Researcher: The target is the cytotoxic translational repressor of a toxin-antitoxin stability system from the Parcubacteria group: MDSTEKLLRKISKDDRAILNKLTDDLQVPLLRKNMDILKLADSDYFRVRKGKFRAIFHFEGKEAIVDSVRLRNEKTYRDL

The starting antibody Fv, numbered sequentially along each chain, is: VH: EVQLQQSGAELVKAGASVKLSCPASGLTIKGRFMHWVKQRPEQGLEWIGRILPLFGNEKFDPKFQGKATITADTSSNTAYLQLSSLTSEDTAVYYCARLSNYYLGYWGQGTTLTVSS VL: DIQMTQSSSSFSVSLGDRVTITCKATEDIREYLAWYQQKPGSAPRLLISGANELQTGVPSRFSGSGSGKDYTLSITSLQTEDVATYYCQQNLGLVWTFGGGTKLEIK

Folding the sequences together gives this model.
């Protein structure tokens, strides 16, 4: 079980809803432009942040492929 | 090279439930949205909904809320569509599909579901 | 909830004709529009994305155009292999919808 799957088993229902919206919105091009996205240096990867979550993704054409999710501040979920 | 090899035809009684499968090969579905589309005999296409397997989060056309459940198993690289309380309106071909550049570019061959009384 | 309407359910056409299939959305879909071809017994095939972008392997006689609420698929010099049903589909937001389809039949 990878670290993203471990995180999903531990987070609250409210935090899960924030994460679900983050990944849903990421797929919609018009919503994506208003999101906190940064291209990672010397790579084809990007990160997006919302609330306590950070997701890593890359593009296949116009489709955003979610690679992983973690907490922006690991101190929020110390067991992670 | 990408293949969505859907399960075989199903004959199921009204009132029952059914779970249709869409194993994928040639790519990993974990971080990619998997979609389901319904087509009744001699009718048009209806988007049912989709899931991001990594998160297990579904989104449906409101017409399918309560009728459909979409799940995925990342270890077997398979998406599933479950339909409950089957009626004759559920008799259809069900396609799984995935995105190519944000559009449904990869389609399974479809699974025919027949609901009998 | 965005509805997609294809006003003609079928056309009788001749080989070599120019064919125009229309699709209207209930609200501005900002060219988030795809066209699919489906032949009997087969899954749909993506022809055009983003209202006007031909997919790899699609003959150049196919073209898409439109903006706002009104979109068009055109086929110049119709061939026998183009006999199929054509669907438009919007993907602007989180809920996607197809048009009712337009079937081409050769006279």
């Amino acid at each position: 079980m990878d670290s993203t799957e471990k995180l999903l088993r531990k987070i609250s229902k409210d935090d899960r809803a924030i994460l679900n919206k983050l990944t849903d919105d990421l797929q919609v091009p018009l919503l994506r432009k208003n999101m906190d996205i940064l291209k990672l240096a010397d790579s084809d990867y990007f990160r997006v942040r919302k609330g306590k979550f950070r997701a890593i993704f890359h593009f296949e054409g116009k489709e955003a492929i979610v690679d992983s999710v973690r907490l922006r501040n690991e101190k929020t979920y110390r067991d992670l | 090279e990408v293949q969505l090899q859907q399960s075989g035809a199903e004959l199921v009684k009204a009132g029952a439930s059914v779970k249709l499968s869409c194993p994928a090969s040639g790519l990993t579905i974990k971080g990619r949205f998997m979609h389901w589309v319904k087509q009744r005999p001699e009718q048009g296409l209806e988007w049912i909904g989709r899931i991001l397997p990594l998160f297990g989060n579904e989104k449906f056309d409101p017409k399918f809320q309560g009728k459909a459940t979409i799940t995925a198993d990342t270890s077997s690289n398979t998406a599933y569509l479950q339909l409950s309380s089957l009626t004759s309106e559920d008799t259809a071909v069900y396609y799984c599909a995935r995105l190519s550049n944000y559009y449904l570019g990869y389609w399974g061959q479809g699974t025919t579901l027949t609901v009998s009384s | 909830d965005i509805q997609m309407t294809q006003s003609s359910s079928s056309f009788s056409v001749s080989l070599g004709d120019r064919v125009t299939i229309t699709c209207k959305a209930t609200e501005d879909i900002r060219e988030y529009l795809a066209w699919y071809q489906q032949k009997p017994g087969s899954a749909p095939r993506l022809l055009i994305s983003g209202a006007n972008e031909l997919q790899t392997g699609v003959p150049s006689r196919f073209s898409g155009s439109g903006s706002g609420k009104d979109y068009t698929l055109s086929i110049t010099s119709l061939q026998t292999e183009d006999v199929a049903t054509y669907y438009c589909q919007q993907n602007l937001g989180l809920v996607w919808t197809f048009g009712g389809g337009t079937k081409l039949e050769i006279k």

Modeller: All structures here are computed, so every effect on binding is a prediction rather than a measurement.

Researcher: How does VH L99M, in CDR-H3, alter recognition of the target?

Modeller: Predicted recognition is essentially unchanged, so leucine stays. Methionine keeps leucine's contact with target Glu63 and also reaches Gln27, but VH Gly31 loses its backbone hydrogen bond to target Val66. The gain and loss may cancel.

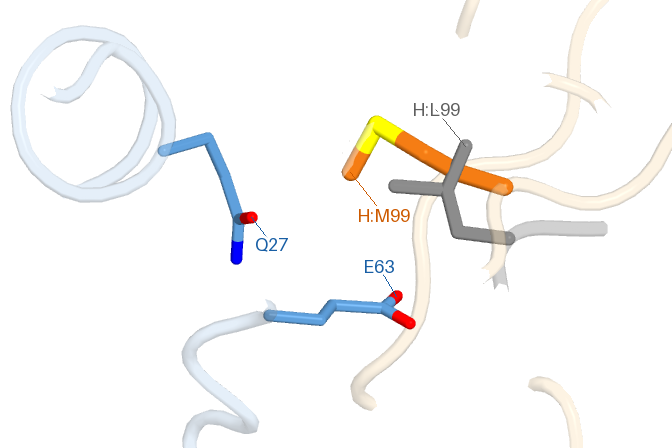
VH L99M beside target Gln27 and Glu63, with the old side chain gray, the new one orange and target residues blue. Only one of the repeated predictions is pictured each time, with dashes for its possible hydrogen bonds; the discussion ignores those that don't recur across predictions.

Researcher: Do VH F33Y in CDR-H1 and VL R30Y in CDR-L1 strengthen binding?

Modeller: Yes, predicted binding strengthens, and this becomes the working design. VH Tyr33 rests on target Gln27 as phenylalanine did, and adds a hydrogen bond to the Thr23 backbone. VL Tyr30 replaces arginine against target Leu30, plausibly a better match for that nonpolar side chain. Either substitution could be responsible.

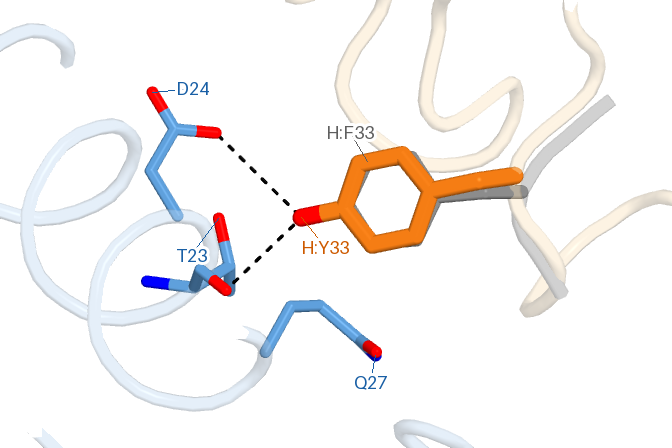
VH F33Y with target Thr23, Asp24 and Gln27.

Researcher: Is VH G31K, in CDR-H1, enhancing, neutral or detrimental for affinity?

Modeller: Strongly enhancing in the prediction, so it is carried forward. Glycine only grazes target Ile65 and Val66, whereas lysine lies against Asp67 and hydrogen-bonds to its backbone. A long, positive side chain probably suits this acidic stretch of strand.

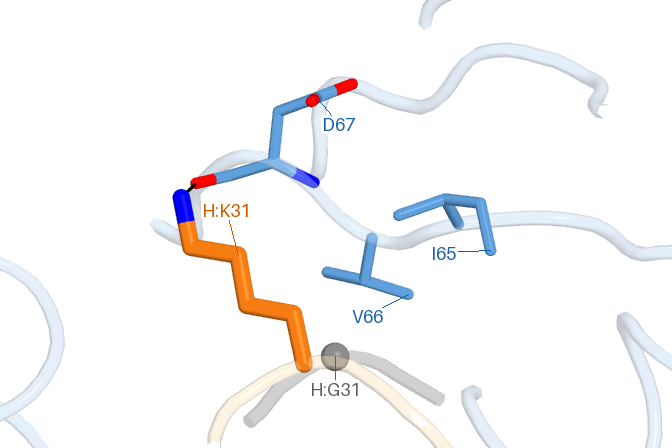
VH G31K with target Ile65, Val66 and Asp67.

Researcher: Would VH N101R and Y102D, both in CDR-H3, be worth keeping?

Modeller: Yes, modelled binding improves, and both join the working design. VH Asn101 touched target Gln27's distant neighbour across the site, Gly61; arginine instead hydrogen-bonds to the Gln27 backbone and lies on Pro29. VH Tyr102 touched target Gln27, Lys62 and Glu63, while aspartate concentrates on Lys62, bonding to its backbone. VH Arg98 also gains a salt bridge to target Glu63. The credit belongs to the pair.

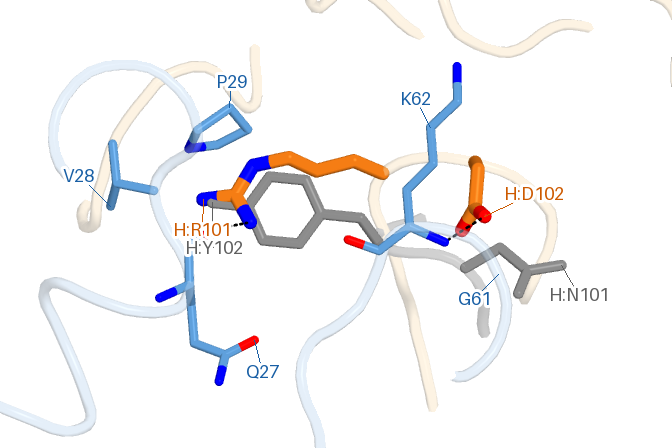
VH N101R and Y102D, with the old binder overlaid on the new pose, near target Gln27, Pro29, Gly61 and Lys62.

Researcher: What do VH L99N and R101N do to recognition?

Modeller: Predicted recognition worsens, and neither is kept. Both asparagines hydrogen-bond to target Glu63, including at position 99, where leucine had no stable contact. However, VH Arg101's hold on target Gln27 and Pro29 disappears, as do the links from VH Arg98 to Glu63 and VH Asp102 to Lys62. The new bonds apparently cannot compensate.

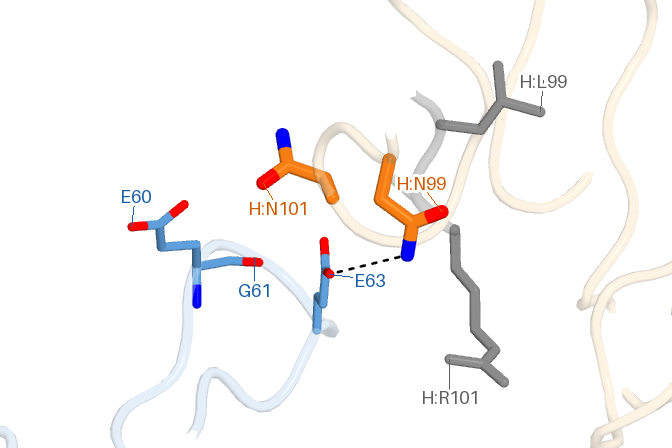
VH L99N and R101N, with the old binder overlaid on the new pose, near target Glu60, Gly61 and Glu63.

Researcher: Does VH F55T, in CDR-H2, strengthen binding?

Modeller: Yes, binding is predicted to strengthen, and threonine is adopted. Phenylalanine contacted target Leu8, Leu19, Thr23, Val66 and Val69. Threonine retains only Leu8 and the backbone hydrogen bond to Arg16, but salt bridges form from VH Lys31 to target Asp67 and VH Lys59 to target Asp24. The smaller residue may let the loops settle into better charge pairing.

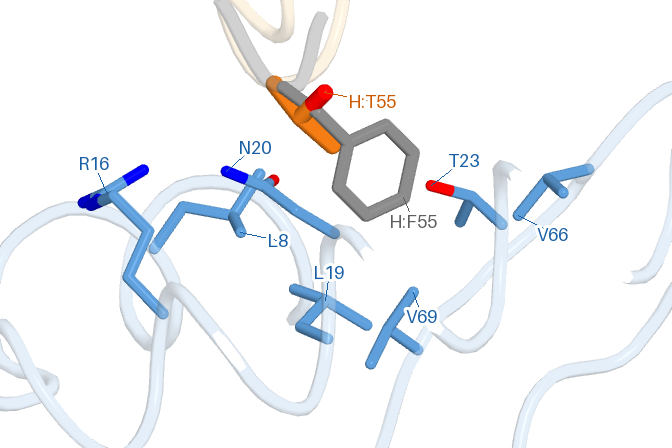
VH F55T with target Leu8, Arg16, Leu19, Thr23, Val66 and Val69.

Researcher: How would you classify VH K31G together with T55F?

Modeller: Strongly detrimental to predicted affinity, so the working design stands. VH Phe55 regains target Thr23 and Val69. VH Gly31 makes a backbone hydrogen bond to target Val66, but gives up lysine's contact with Ile65 and salt bridge to Asp67. This fits the earlier variants, where each opposite substitution helped alone.

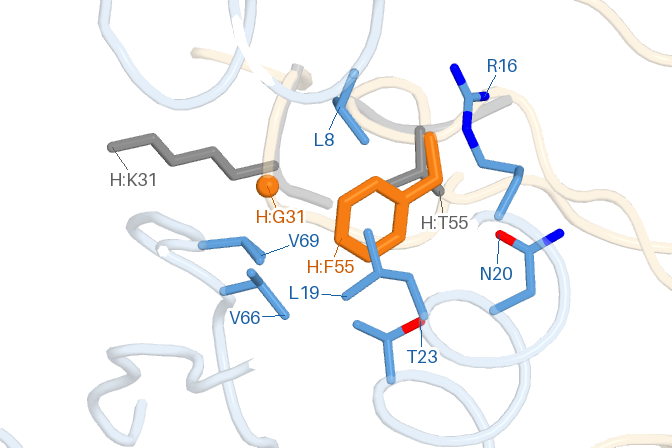
VH T55F and K31G, with target Leu8, Arg16, Thr23, Val66 and Val69.

Researcher: Would VH D102L with VL Y32L, in CDR-L1, be worth adopting?

Modeller: No, predicted binding declines sharply. The leucines replace VH Asp102, which bonded to the target Lys62 backbone, and VL Tyr32, which lay on target Pro29. Losing both supports may be too much, but the variant has no reliable modelled placement, so its contacts cannot explain the result.

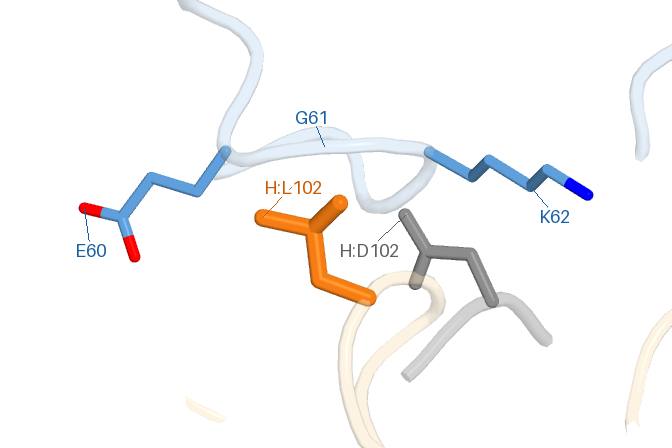
VH D102L with target Glu60, Gly61 and Lys62.

Researcher: How do VH L54K in CDR-H2 and L104F in CDR-H3 alter recognition?

Modeller: Modelled recognition worsens, so both are dropped. VH Lys54 trades leucine's contact with target Leu8 for a salt bridge to Asp2 and a bond to the Asp67 backbone. VH Phe104 finds no lasting partner, where leucine brushed target Glu63. The binder shifts, and VH Lys30 loses its own bridge to Asp2, so the new lysine may simply compete with its neighbours.

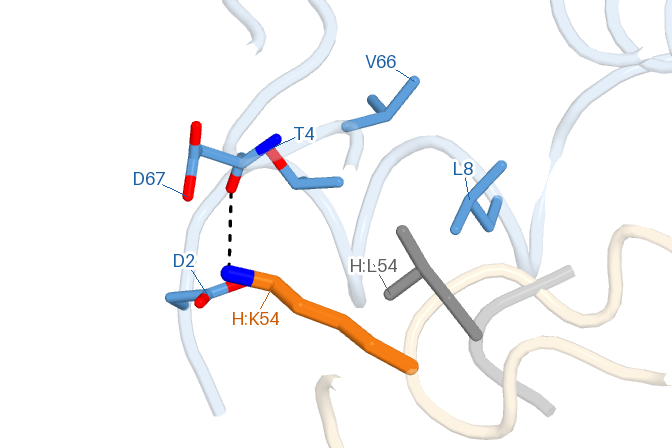
VH L54K with target Asp2, Leu8 and Asp67.

Researcher: Does VH Y33F strengthen binding?

Modeller: No, predicted binding gets much weaker, and tyrosine stays. Phenylalanine still meets target Gln27 and adds Glu63, but VH Lys31 loses its salt bridge and VH Arg101 leaves target Gln27 and Pro29. The hydroxyl evidently matters, perhaps for positioning, although it has no steady hydrogen bond to the target in the working design.

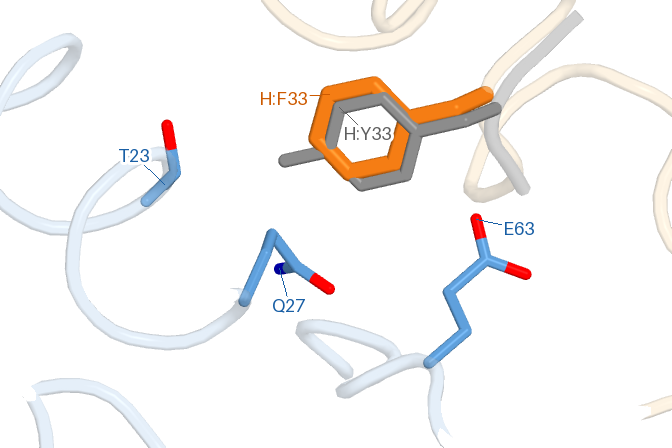
VH Y33F with target Thr23, Gln27 and Glu63.

Researcher: Is VH L54V enhancing, neutral or detrimental?

Modeller: Strongly detrimental in the model, so it is set aside. Leucine rests on target Leu8, while the shorter valine only skims Thr4, Glu5 and Leu8. The salt bridge from VH Lys31 to target Asp67 also goes. Together with the lysine variant, this suggests the position needs both nonpolar character and reach.

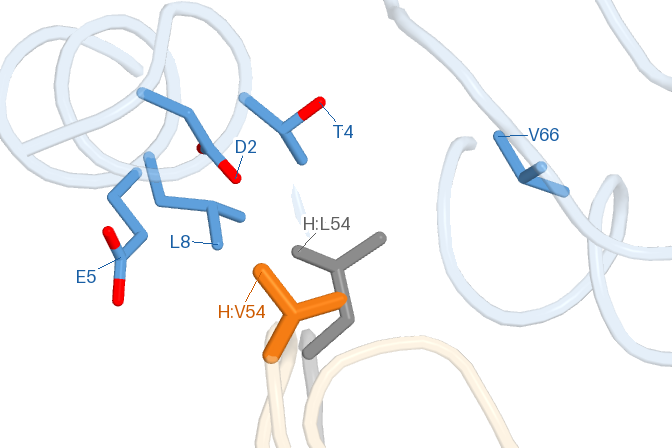
VH L54V with target Thr4, Glu5 and Leu8.

Researcher: Would VH R32T in CDR-H1 and VL E53Y in CDR-L2 be worth keeping?

Modeller: No, computed binding falls steeply. Threonine cannot reproduce VH Arg32's salt bridge to target Glu60, and neighbouring VH Lys31 loses its bridge to Asp67. Neither residue at VL position 53 holds a stable contact. The arginine's removal is the likelier cause, though it is not isolated.

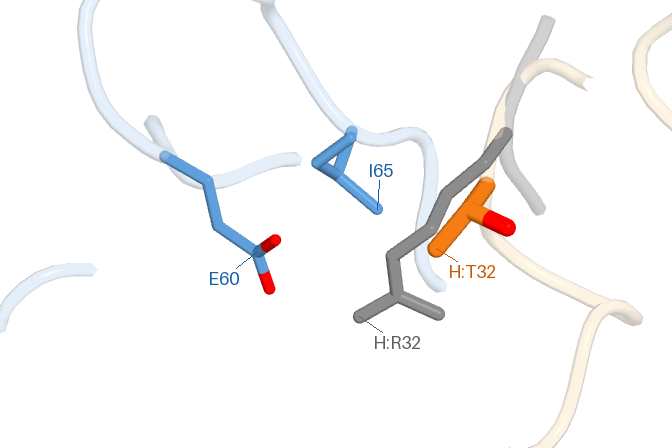
VH R32T with target Glu60 and Ile65.

Researcher: What happens to recognition with VH L99S and D102H?

Modeller: Predicted recognition stays about the same, as does the working design. VH Ser99 hydrogen-bonds to target Glu63, which leucine hardly reached. VH His102 loses aspartate's bond to the target Lys62 backbone, but touches Lys62 and Glu63 and bonds to the latter through its own backbone. These gains may offset losses at VH Lys31 and Leu54.

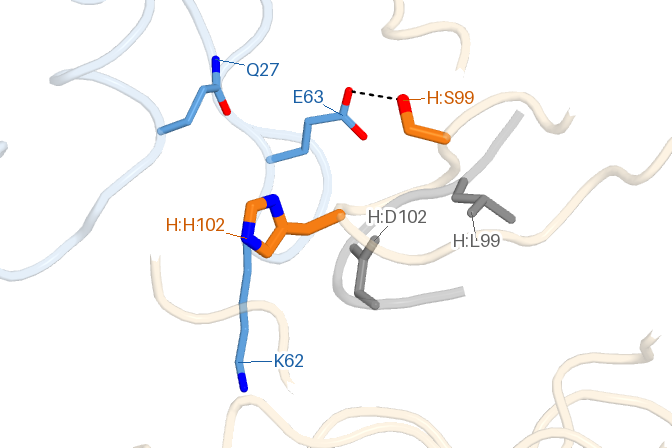
VH L99S and D102H, with the old binder overlaid on the new pose, near target Gln27, Lys62 and Glu63.

Researcher: Do VH R101E and VL L92V, the latter in CDR-L3, strengthen binding?

Modeller: No, binding is expected to weaken, and neither is retained. VH Glu101 loses arginine's contacts with target Gln27 and Pro29, and brings negative charge toward an already acidic surface. VL Val92 only brushes target Leu30, which leucine sat against. Either loss could account for the decline.

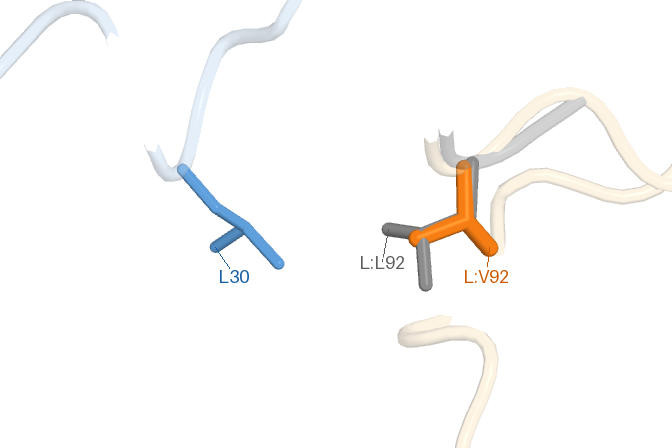
VL L92V with target Leu30.

Researcher: How would you classify VL L92D alone?

Modeller: Strongly detrimental to predicted affinity, so leucine remains. Aspartate abandons target Leu30, probably because a charged group is a poor partner for it. The disturbance spreads: VH Arg101 loses target Gln27 and Pro29, and VH Lys31 loses its salt bridge.

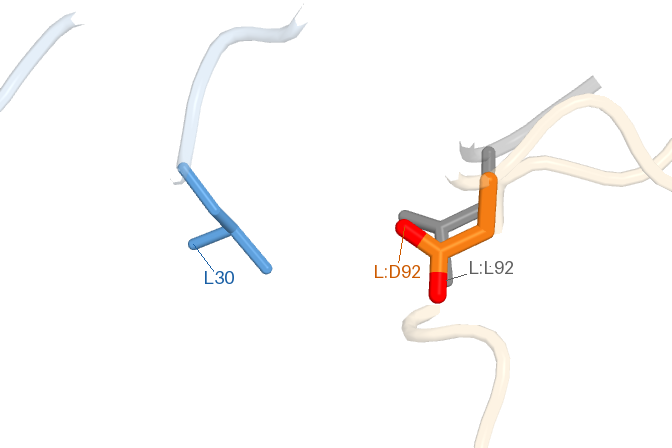
VL L92D with target Leu30.

Researcher: Would VH D102N be worth adopting?

Modeller: No, modelled binding declines. Asparagine touches target Lys62 and Glu63 and bonds to Glu63 through its backbone, but aspartate's bond to the Lys62 backbone is gone, as is VH Arg98's salt bridge to Glu63. Aspartate may hold the loop in a better arrangement, although the histidine variant suggests its charge is not indispensable.

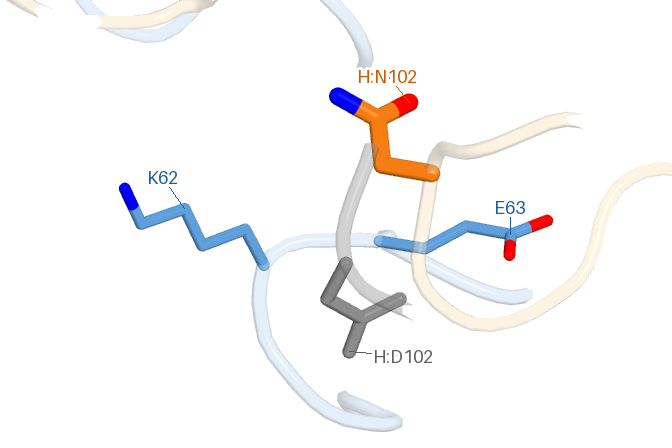
VH D102N, with the old binder overlaid on the new pose, near target Lys62 and Glu63.

Researcher: Which design is best overall?

Modeller: The one carrying VH G31K, F33Y, F55T, N101R and Y102D with VL R30Y. It has a confidently modelled interface and is predicted to bind far better than the starting design: VH: EVQLQQSGAELVKAGASVKLSCPASGLTIKKRYMHWVKQRPEQGLEWIGRILPLTGNEKFDPKFQGKATITADTSSNTAYLQLSSLTSEDTAVYYCARLSRDYLGYWGQGTTLTVSS VL: DIQMTQSSSSFSVSLGDRVTITCKATEDIYEYLAWYQQKPGSAPRLLISGANELQTGVPSRFSGSGSGKDYTLSITSLQTEDVATYYCQQNLGLVWTFGGGTKLEIK

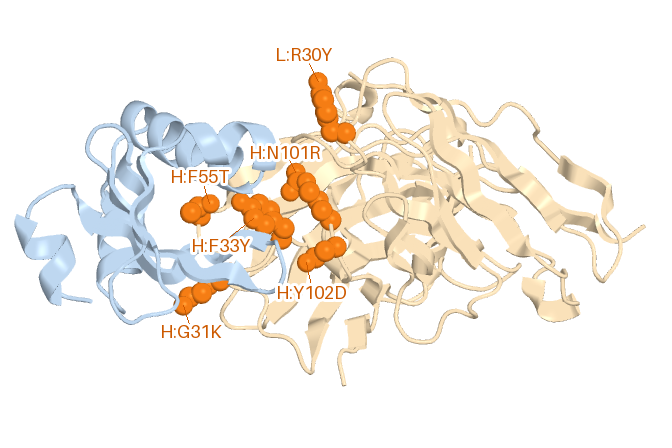
The final complex, with the target pale blue, the binder pale orange and side chains that differ from the start as orange spheres.

Researcher: What does this target want from a binder?

Modeller: The predictions favor positive side chains facing its acidic residues: VH Lys30 at target Asp2 and Glu5, VH Lys31 at Asp67, VH Arg32 at Glu60, VH Arg50 and Lys59 at Asp24, and VH Arg98 at Glu63.

They also favor leucine at VH 54 against target Leu8, beside a small threonine at VH 55. Around target Gln27, Pro29 and Leu30, the preferred set is VH Tyr33 and Arg101 with VL Tyr30, Tyr32 and Leu92. Aspartate at VH 102 suits target Lys62, while VH 99 seems more tolerant.

The models argue against shortening either of those leucines or replacing them with charged residues, removing the VH Tyr33 hydroxyl, restoring bulk at VH 55, or stripping positive charge from CDR-H1. An added contact tends to offer little when it displaces the existing salt bridges.